User: What surface of the target does this minibinder cover? The target is an HTH merR-type domain-containing protein from Bacillales.

Target: MKIGELSRLTGASTRSIRHYEKKKILPAVRLGNDYREFDESAVERIRIIQLYLGLGLTVEQIENILRGENSGPEEYEFCEEMLELYRQKADRIQEQIRDLQTVKARLDRQIKAMLDKKRARERAALSEGAEQTAPV

Starting binder: NELERMIEEVRRNPSLEAVREAMRRLFEAREAAAGDPRRRLEIEALLFAAVWILLFLERRRRRRR

Structure prediction before any mutation:
Amino acid sequence: MKIGELSRLTGASTRSIRHYEKKKILPAVRLGNDYREFDESAVERIRIIQLYLGLGLTVEQIENILRGENSGPEEYEFCEEMLELYRQKADRIQEQIRDLQTVKARLDRQIKAMLDKKRARERAALSEGAEQTAPV
Amino acid sequence: NELERMIEEVRRNPSLEAVREAMRRLFEAREAAAGDPRRRLEIEALLFAAVWILLFLERRRRRRR
């Protein structure tokens, strides 16, 4: 696929795609037709890069992960550096969850209070109308 | 939880095809959860596990071949 299609499939700009290629974290496939073509592995690699960027990793940190310079040929669960990065991000995610839950709880309380006031006004209006037709 | 069970199965019986399929389903689920930040973060945690497995298998495949 051409760089334009790769950009549409991943949401990455063509500038970002060329930057990743220049950084050697995205393999470039050059065909004899003078156009760069990318296969499905490029789509997969860009999605991985975007995932790590969304965690707040730098492109340099992502390069180290993707090249495997900081861990030899080890089991996928055995890299202490990756484990520590995952733990730190999991802790950050837990903080974000807690903060969002607090915000939602405040909104839910305010919505309830506003609805309670609205219902009270509606009941007062109905009682005044019922008082005119059936005074008790 | 179906997505969490899927990743646990891939972890127990890892293959490049299984990991790539799991990642595709997780990315789709992440997009579907655009209005649910808590669910998106949960899906992203599963994606990190899948990416780790994928990179390990890719390195192992290149060494054997």
């Amino acid at each position: 696929m051409k760089i334009g299609e790769l950009s549409r499939l991943t949401g990455a700009s063509t500038r970002s795609i060329r930057h990743y290629e220049k950084k050697k974290i995205l393999p470039a496939v050059r065909l004899g037709n003078d156009y760069r073509e990318f296969d499905e592995s490029a789509v997969e690699r860009i999605r991985i890069i975007q995932l790590y960027l969304g965690l707040g990793l730098t492109v340099e940190q992502i390069e180290n992960i993707l090249r495997g310079e900081n861990s030899g040929p080890e089991e996928y669960e055995f890299c202490e550096e990756m484990l520590e990065l995952y733990r730190q991000k999991a802790d950050r995610i837990q903080e974000q969850i807690r903060d969002l839950q607090t915000v939602k709880a405040r909104l839910d309380r305010q919505i309830k209070a506003m609805l309670d006031k609205k219902r009270a006004r509606e009941r007062a209006a109905l009682s005044e109308g019922a008082e005119q037709t059936a005074p008790v | 939880n179906e997505l969490e069970r899927m990743i646990e199965e891939v972890r127990r019986n890892p293959s490049l095809e299984a990991v790539r399929e799991a990642m595709r389903r997780l990315f789709e689920a992440r997009e579907a959860a655009a209005g649910d930040p808590r669910r998106r973060l949960e899906i992203e945690a599963l994606l990190f596990a899948a990416v780790w497995i994928l990179l390990f298998l890719e390195r192992r495949r290149r060494r054997r071949r």

Advisor: The 65-residue binder lies across a hydrophobic helical patch that includes the target's Ile48, Leu51, Tyr52 and Leu55, bordered by its charged Glu44 and Arg45. It also reaches the target's stretch from Ile65 through a loop to Tyr76. All structures here are computed, and every verdict on binding is a prediction from a modeled interface, not a measurement.

User: With the starting binder as the reference, does changing it by Val51Ile and Leu54Phe gain or lose affinity?

Advisor: Neither; predicted affinity is about the same, so the reference stays. Both sites are in the binder's third helix. Isoleucine touches the target's Ile48 and Tyr52 just as valine does. Position 54 trades target Glu44 for Ile48, which binder Met23 stops touching, so the changes may simply redistribute packing.

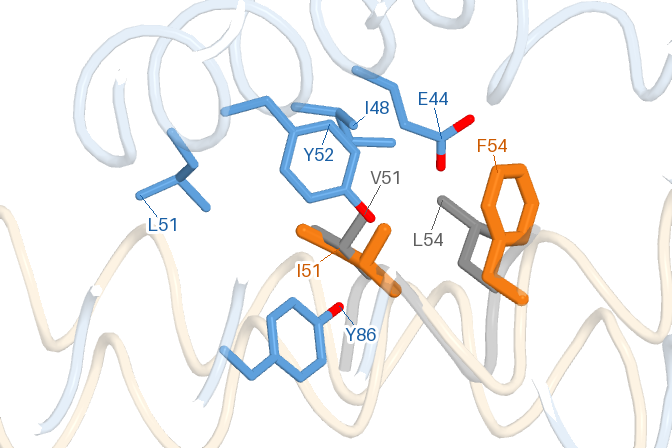
Val51Ile and Leu54Phe, with old side chains gray, new ones orange, and target residues including Glu44, Ile48 and Tyr52 blue. Here and below, any dashes link polar atoms that lie close in one sampled model; the discussion ignores those that don't recur across predictions.

User: Do Arg38Tyr and Arg59Leu cost anything in binding?

Advisor: Yes, predicted binding drops, and the variant has no reliable placement. In the reference, binder Arg38 has no steady partner, while Arg59 hydrogen-bonds to the backbone of target Ile65. Leucine's side chain cannot do that, a plausible but unisolated cause.

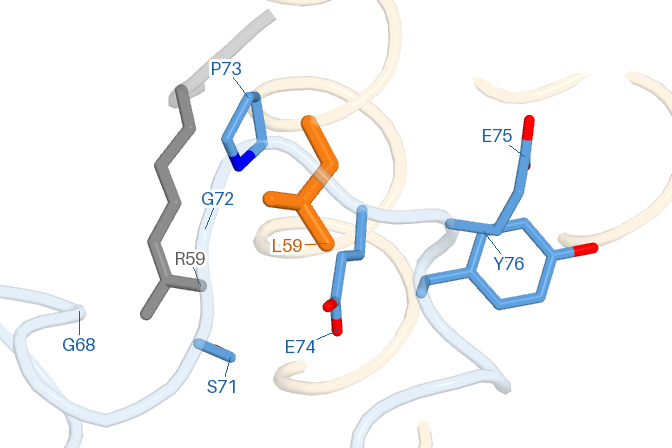
Arg59Leu laid onto the earlier pose, near the target's Gly68 and Ser71 through Tyr76.

User: Do Arg38Ala and Phe56Tyr loosen the binder's hold?

Advisor: No, the predicted hold becomes firmer, and this variant is the new reference. Binder position 38 still has no steady contact. The ring at 56 moves from target Glu75 to Pro73 and Glu74, and binder Arg59 gains a hydrogen bond to the backbone of target Glu69. Tyrosine may suit this polar edge, though either change could contribute.

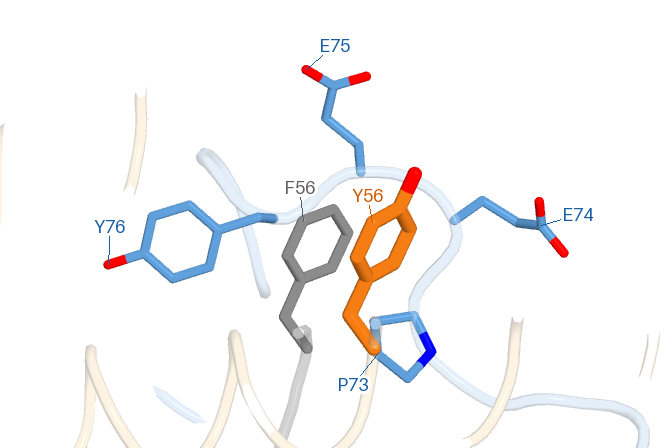
Phe56Tyr beside the target's Pro73, Glu74, Glu75 and Tyr76.

User: Is affinity gained or lost with Leu47Ser and Arg63Tyr?

Advisor: Much of the predicted affinity is lost, and no dependable pose emerges. Binder Leu47 rests against target Leu51 in the reference, whereas Arg63 has no steady contact. Small, polar serine probably gives up useful hydrophobic packing.

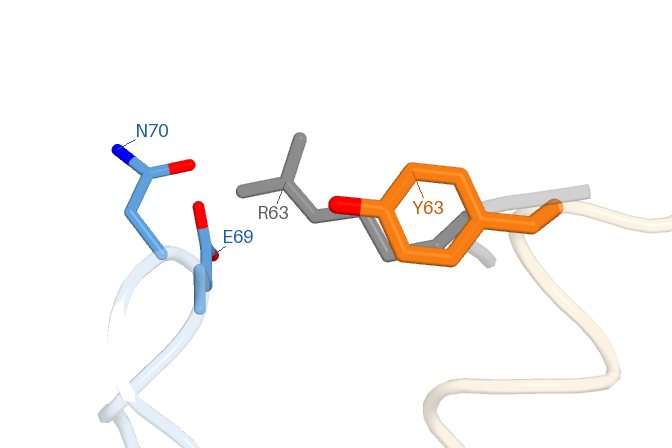
Arg63Tyr overlaid on the earlier pose, near the target's Glu69 and Asn70.

User: Is there a cost to Glu44Asp with Arg59Asn?

Advisor: Yes, modeled binding weakens. Binder position 44 still touches target Leu51. Binder Arg59, however, bonds to the backbone of target Glu69 and forms a salt bridge with Glu74, while asparagine only bonds to the backbone of target Asn70. The loss of reach and charge may be responsible.

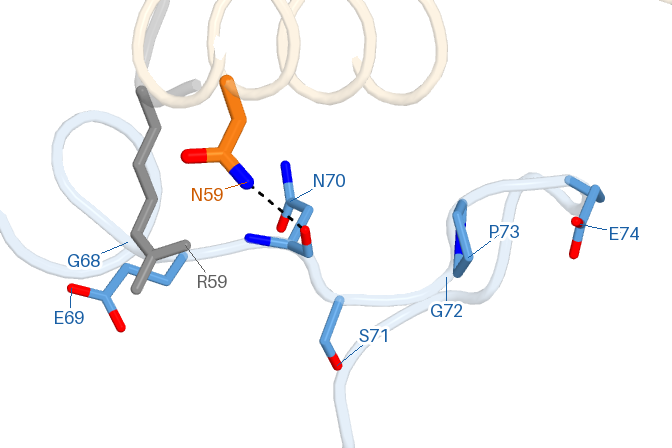
Arg59Asn beside the target's Gly68 through Glu74.

User: Do Leu41Phe and Leu54Arg reduce the hold?

Advisor: Yes, the predicted hold is reduced. Binder Arg54 gains a salt bridge with target Glu44, but position 41 exchanges packing against target Ile93 for a glancing touch on Lys89. Binder Phe48 also loses target Leu51. The new charge pair apparently cannot repay the lost packing.

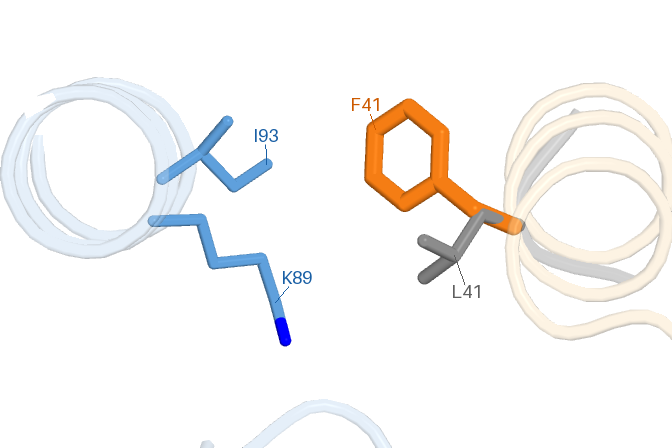
Leu41Phe with the target's Lys89 and Ile93.

User: Which way does affinity go with Ile7Met and Leu47Val?

Advisor: Predicted affinity falls sharply, leaving no trustworthy pose. Ile7, in the binder's first helix, has no steady target contact. Valine at 47 stays hydrophobic but is shorter and less suited to a helix, so it may fail to reach target Leu51. This step does not separate the two changes.

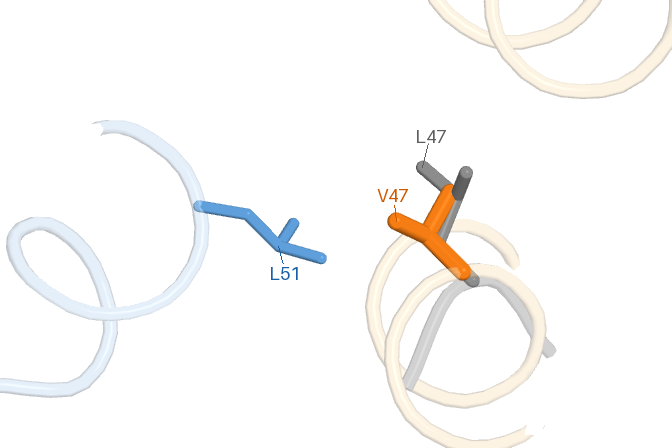
Leu47Val placed on the earlier pose, beside target Leu51.

User: Do Ala45Met and Arg59Tyr cost any binding?

Advisor: Yes, the predicted loss is large, and the binder's placement becomes uncertain. Binder Ala45 sits against target Tyr86, where methionine may be too bulky. Tyrosine at 59 also removes the charge that pairs with target Glu74.

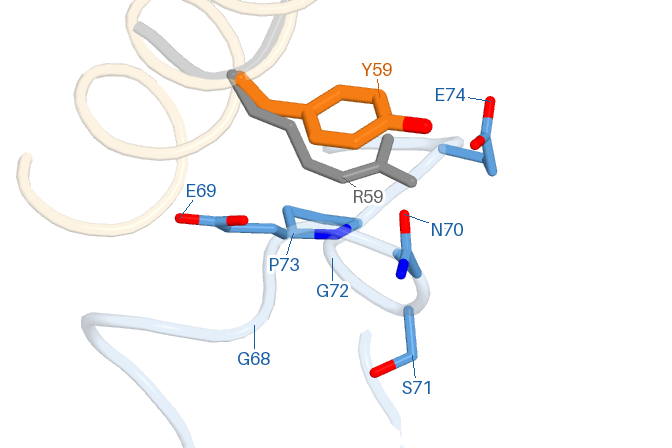
Arg59Tyr laid onto the earlier pose, beside the target's Gly68 through Glu74.

User: Is the hold weakened by Glu44Tyr and Val51Arg?

Advisor: Yes, the modeled hold is far weaker, with no convincing pose. Binder Val51 lies against the target's Ile48 and Tyr52, probably a poor place to bury a long, charged arginine. Tyrosine at binder position 44 might also crowd target Leu51.

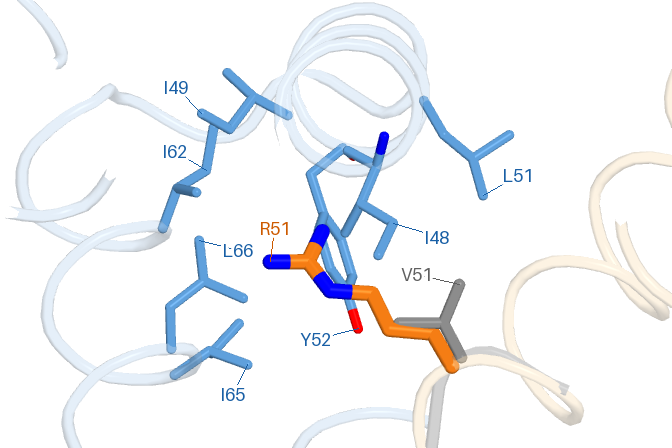
Val51Arg overlaid on the earlier pose, among target residues including Ile48, Tyr52, Ile65 and Leu66.

User: Does Val51Ala alone gain or lose affinity?

Advisor: It gains a great deal of predicted affinity and becomes the reference. Alanine keeps target Tyr52 but gives up Ile48, and the binder shifts. Its Arg11 now meets the target's Pro73 and Glu74, and its Phe27 meets target Leu51, while its Arg20 and Met23 lose packing around the target's Glu44 and Ile48. The smaller side chain seems to let the whole binder settle differently.

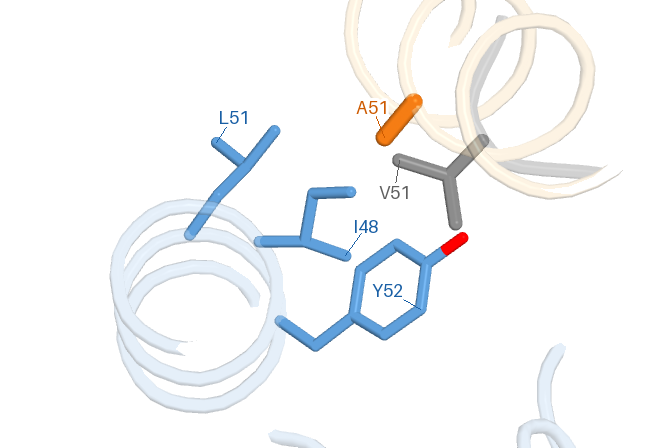
Val51Ala with the target's Ile48, Leu51 and Tyr52.

User: Do Ile7Val and Arg11Ala carry a cost?

Advisor: Yes, a heavy one in predicted binding, and the pose is unresolved. Binder Ile7 only grazes target Tyr76, but Arg11 lies along the target's Pro73, Glu74 and Tyr76. Alanine cannot span that surface, making it the likelier cause.

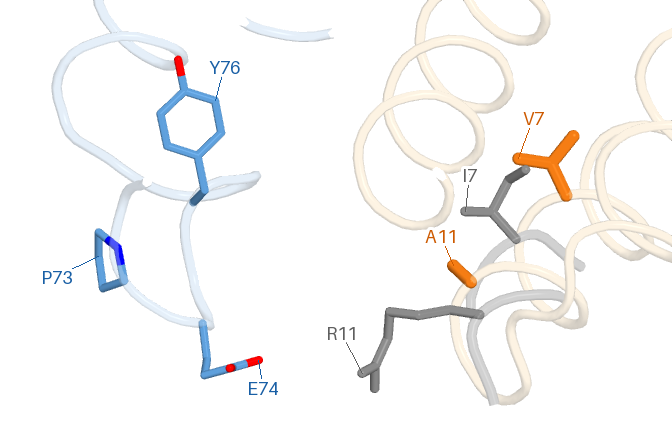
Arg11Ala and Ile7Val near the target's Pro73, Glu74 and Tyr76.

User: Do Ala51Gly and Ile53Leu reduce the hold?

Advisor: No, the predicted hold tightens, and both changes enter the reference. Glycine only brushes the target's Ile48, Leu51 and Tyr52, while position 53 keeps target Pro73. Binder Phe48 and Trp52 gain backbone hydrogen bonds to target Tyr52, and Phe48 reaches target Leu57. Glycine usually destabilizes helices, but a closer approach may outweigh that here; leucine could also help.

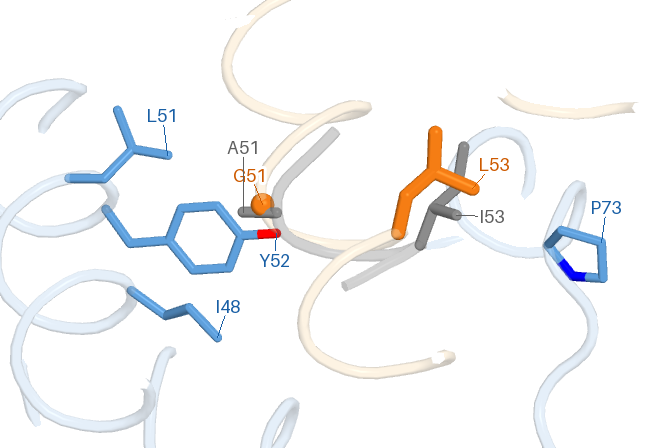
Ala51Gly and Ile53Leu with the target's Ile48, Leu51, Tyr52 and Pro73.

User: What happens to affinity with Arg11Gly and Trp52His?

Advisor: It is predicted to fall steeply, with no reliable pose. Glycine removes the binder side chain covering the target's Pro73, Glu74 and Tyr76. Histidine shrinks a ring that touches the target's Ile65, Ser71, Glu75, Tyr76 and Cys79. Both losses may matter.

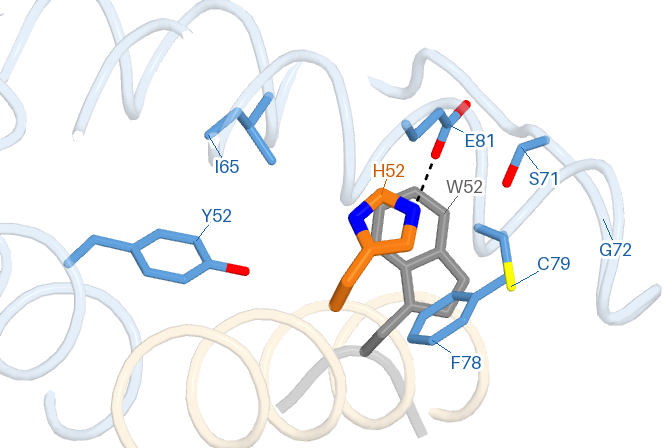
Trp52His among target residues including Tyr52, Ile65, Ser71 and Cys79.

User: Does Trp52His by itself cost binding?

Advisor: Yes, predicted binding declines, though less severely. Histidine keeps the backbone bond to target Tyr52 and finds hydrogen bonds to the target's Asn70 and Tyr76, but loses Ile65, Cys79 and the bond to Gly72. Binder Phe48 also loses its bond to target Tyr52. Polar contacts seem a poor substitute for tryptophan's broad surface, and the comparison suggests that Arg11Gly adds harm in the previous step.

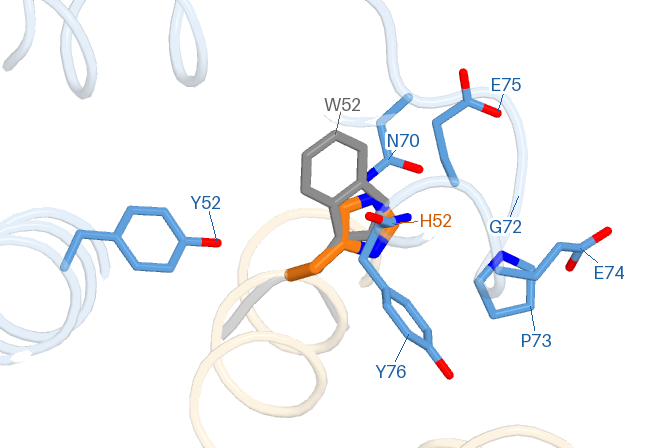
Trp52His with target residues including Tyr52, Asn70, Pro73 and Tyr76.

User: Do Trp52Ser and Tyr56Leu loosen the hold?

Advisor: Yes, the expected hold is much looser, and the binder cannot be placed with confidence. Serine offers little of tryptophan's packing surface, and leucine removes the ring lying on the target's Gly72 and Pro73. This loop appears to favor large, flat side chains.

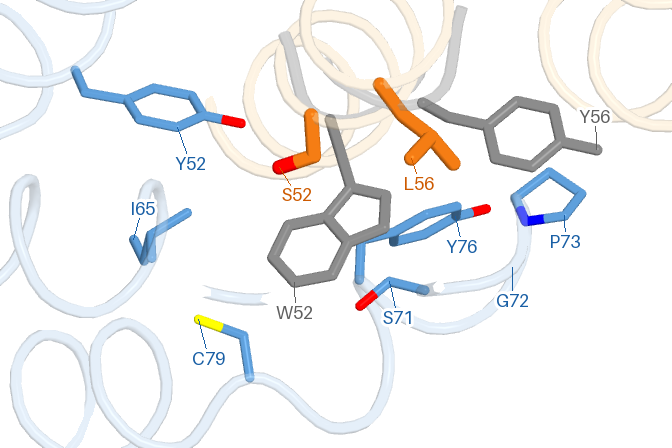
Trp52Ser and Tyr56Leu laid onto the earlier pose, near target residues including Ile65, Gly72, Pro73 and Tyr76.

User: Does Leu41Glu gain or lose affinity?

Advisor: It loses a great deal of predicted affinity. Leucine only skims target Tyr86, and glutamate has no steady partner, so the local contacts do not explain the size of the drop. Farther away, binder Arg11 leaves the target's Pro73, Glu74 and Tyr76 for a salt bridge with Glu75, suggesting a wider rearrangement.

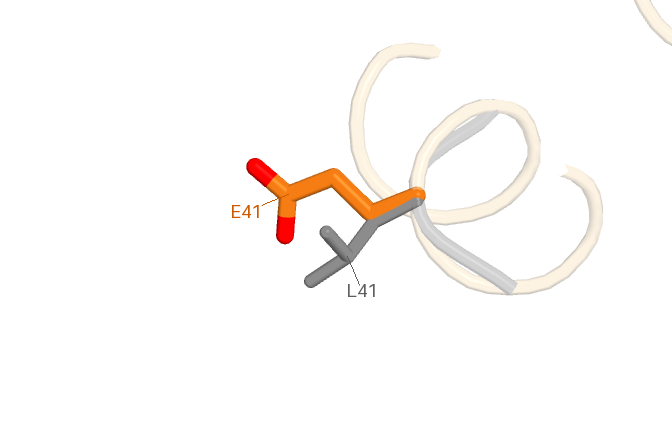
Leu41Glu with the old binder laid onto the new pose and no target residue close enough to draw.

User: Which design ranks best overall?

Advisor: The one carrying Arg38Ala, Val51Gly, Ile53Leu and Phe56Tyr. Its predicted binding is far better than the start's, and its interface is modeled with confidence.

Final binder: NELERMIEEVRRNPSLEAVREAMRRLFEAREAAAGDPARRLEIEALLFAAGWLLLYLERRRRRRR

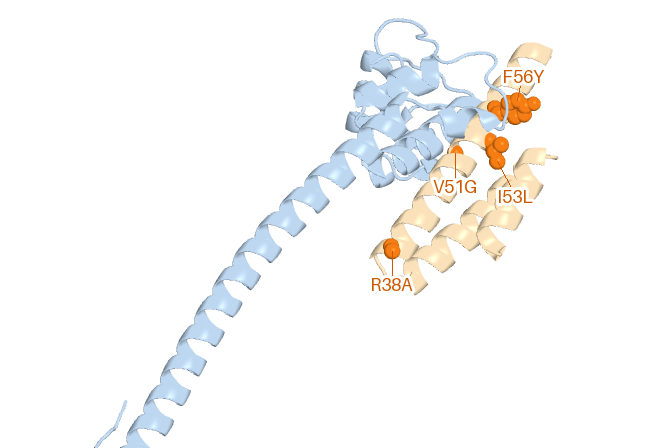
The final complex, with the target pale blue, the binder pale orange, and side chains that differ from the start as orange spheres.

User: What does this target want from a binder?

Advisor: The predictions favor a closely seated helix with a very small residue at binder position 51, flanked by large hydrophobic ones. Binder Leu47 and Phe27 cover target Leu51, Phe48 spreads across the target's Tyr52, Leu55 and Met82, and Trp52 reaches the target's Ile65, Tyr76 and Cys79. Binder Leu54 and Leu55 cover target Ile48.

Around that core, they favor binder Tyr56 on target Pro73, a long Arg11 along the target's Pro73, Glu74 and Tyr76, and Arg59 donating hydrogen bonds to the target's backbone. Binder Arg20 and Glu58 pair with the target's Glu44 and Arg45 respectively, though no step changes either.

Single changes argue against histidine at binder position 52 and glutamate at 41. Paired changes argue, less directly, against shortening Leu47 or Arg11, replacing Arg59, or putting arginine at 51.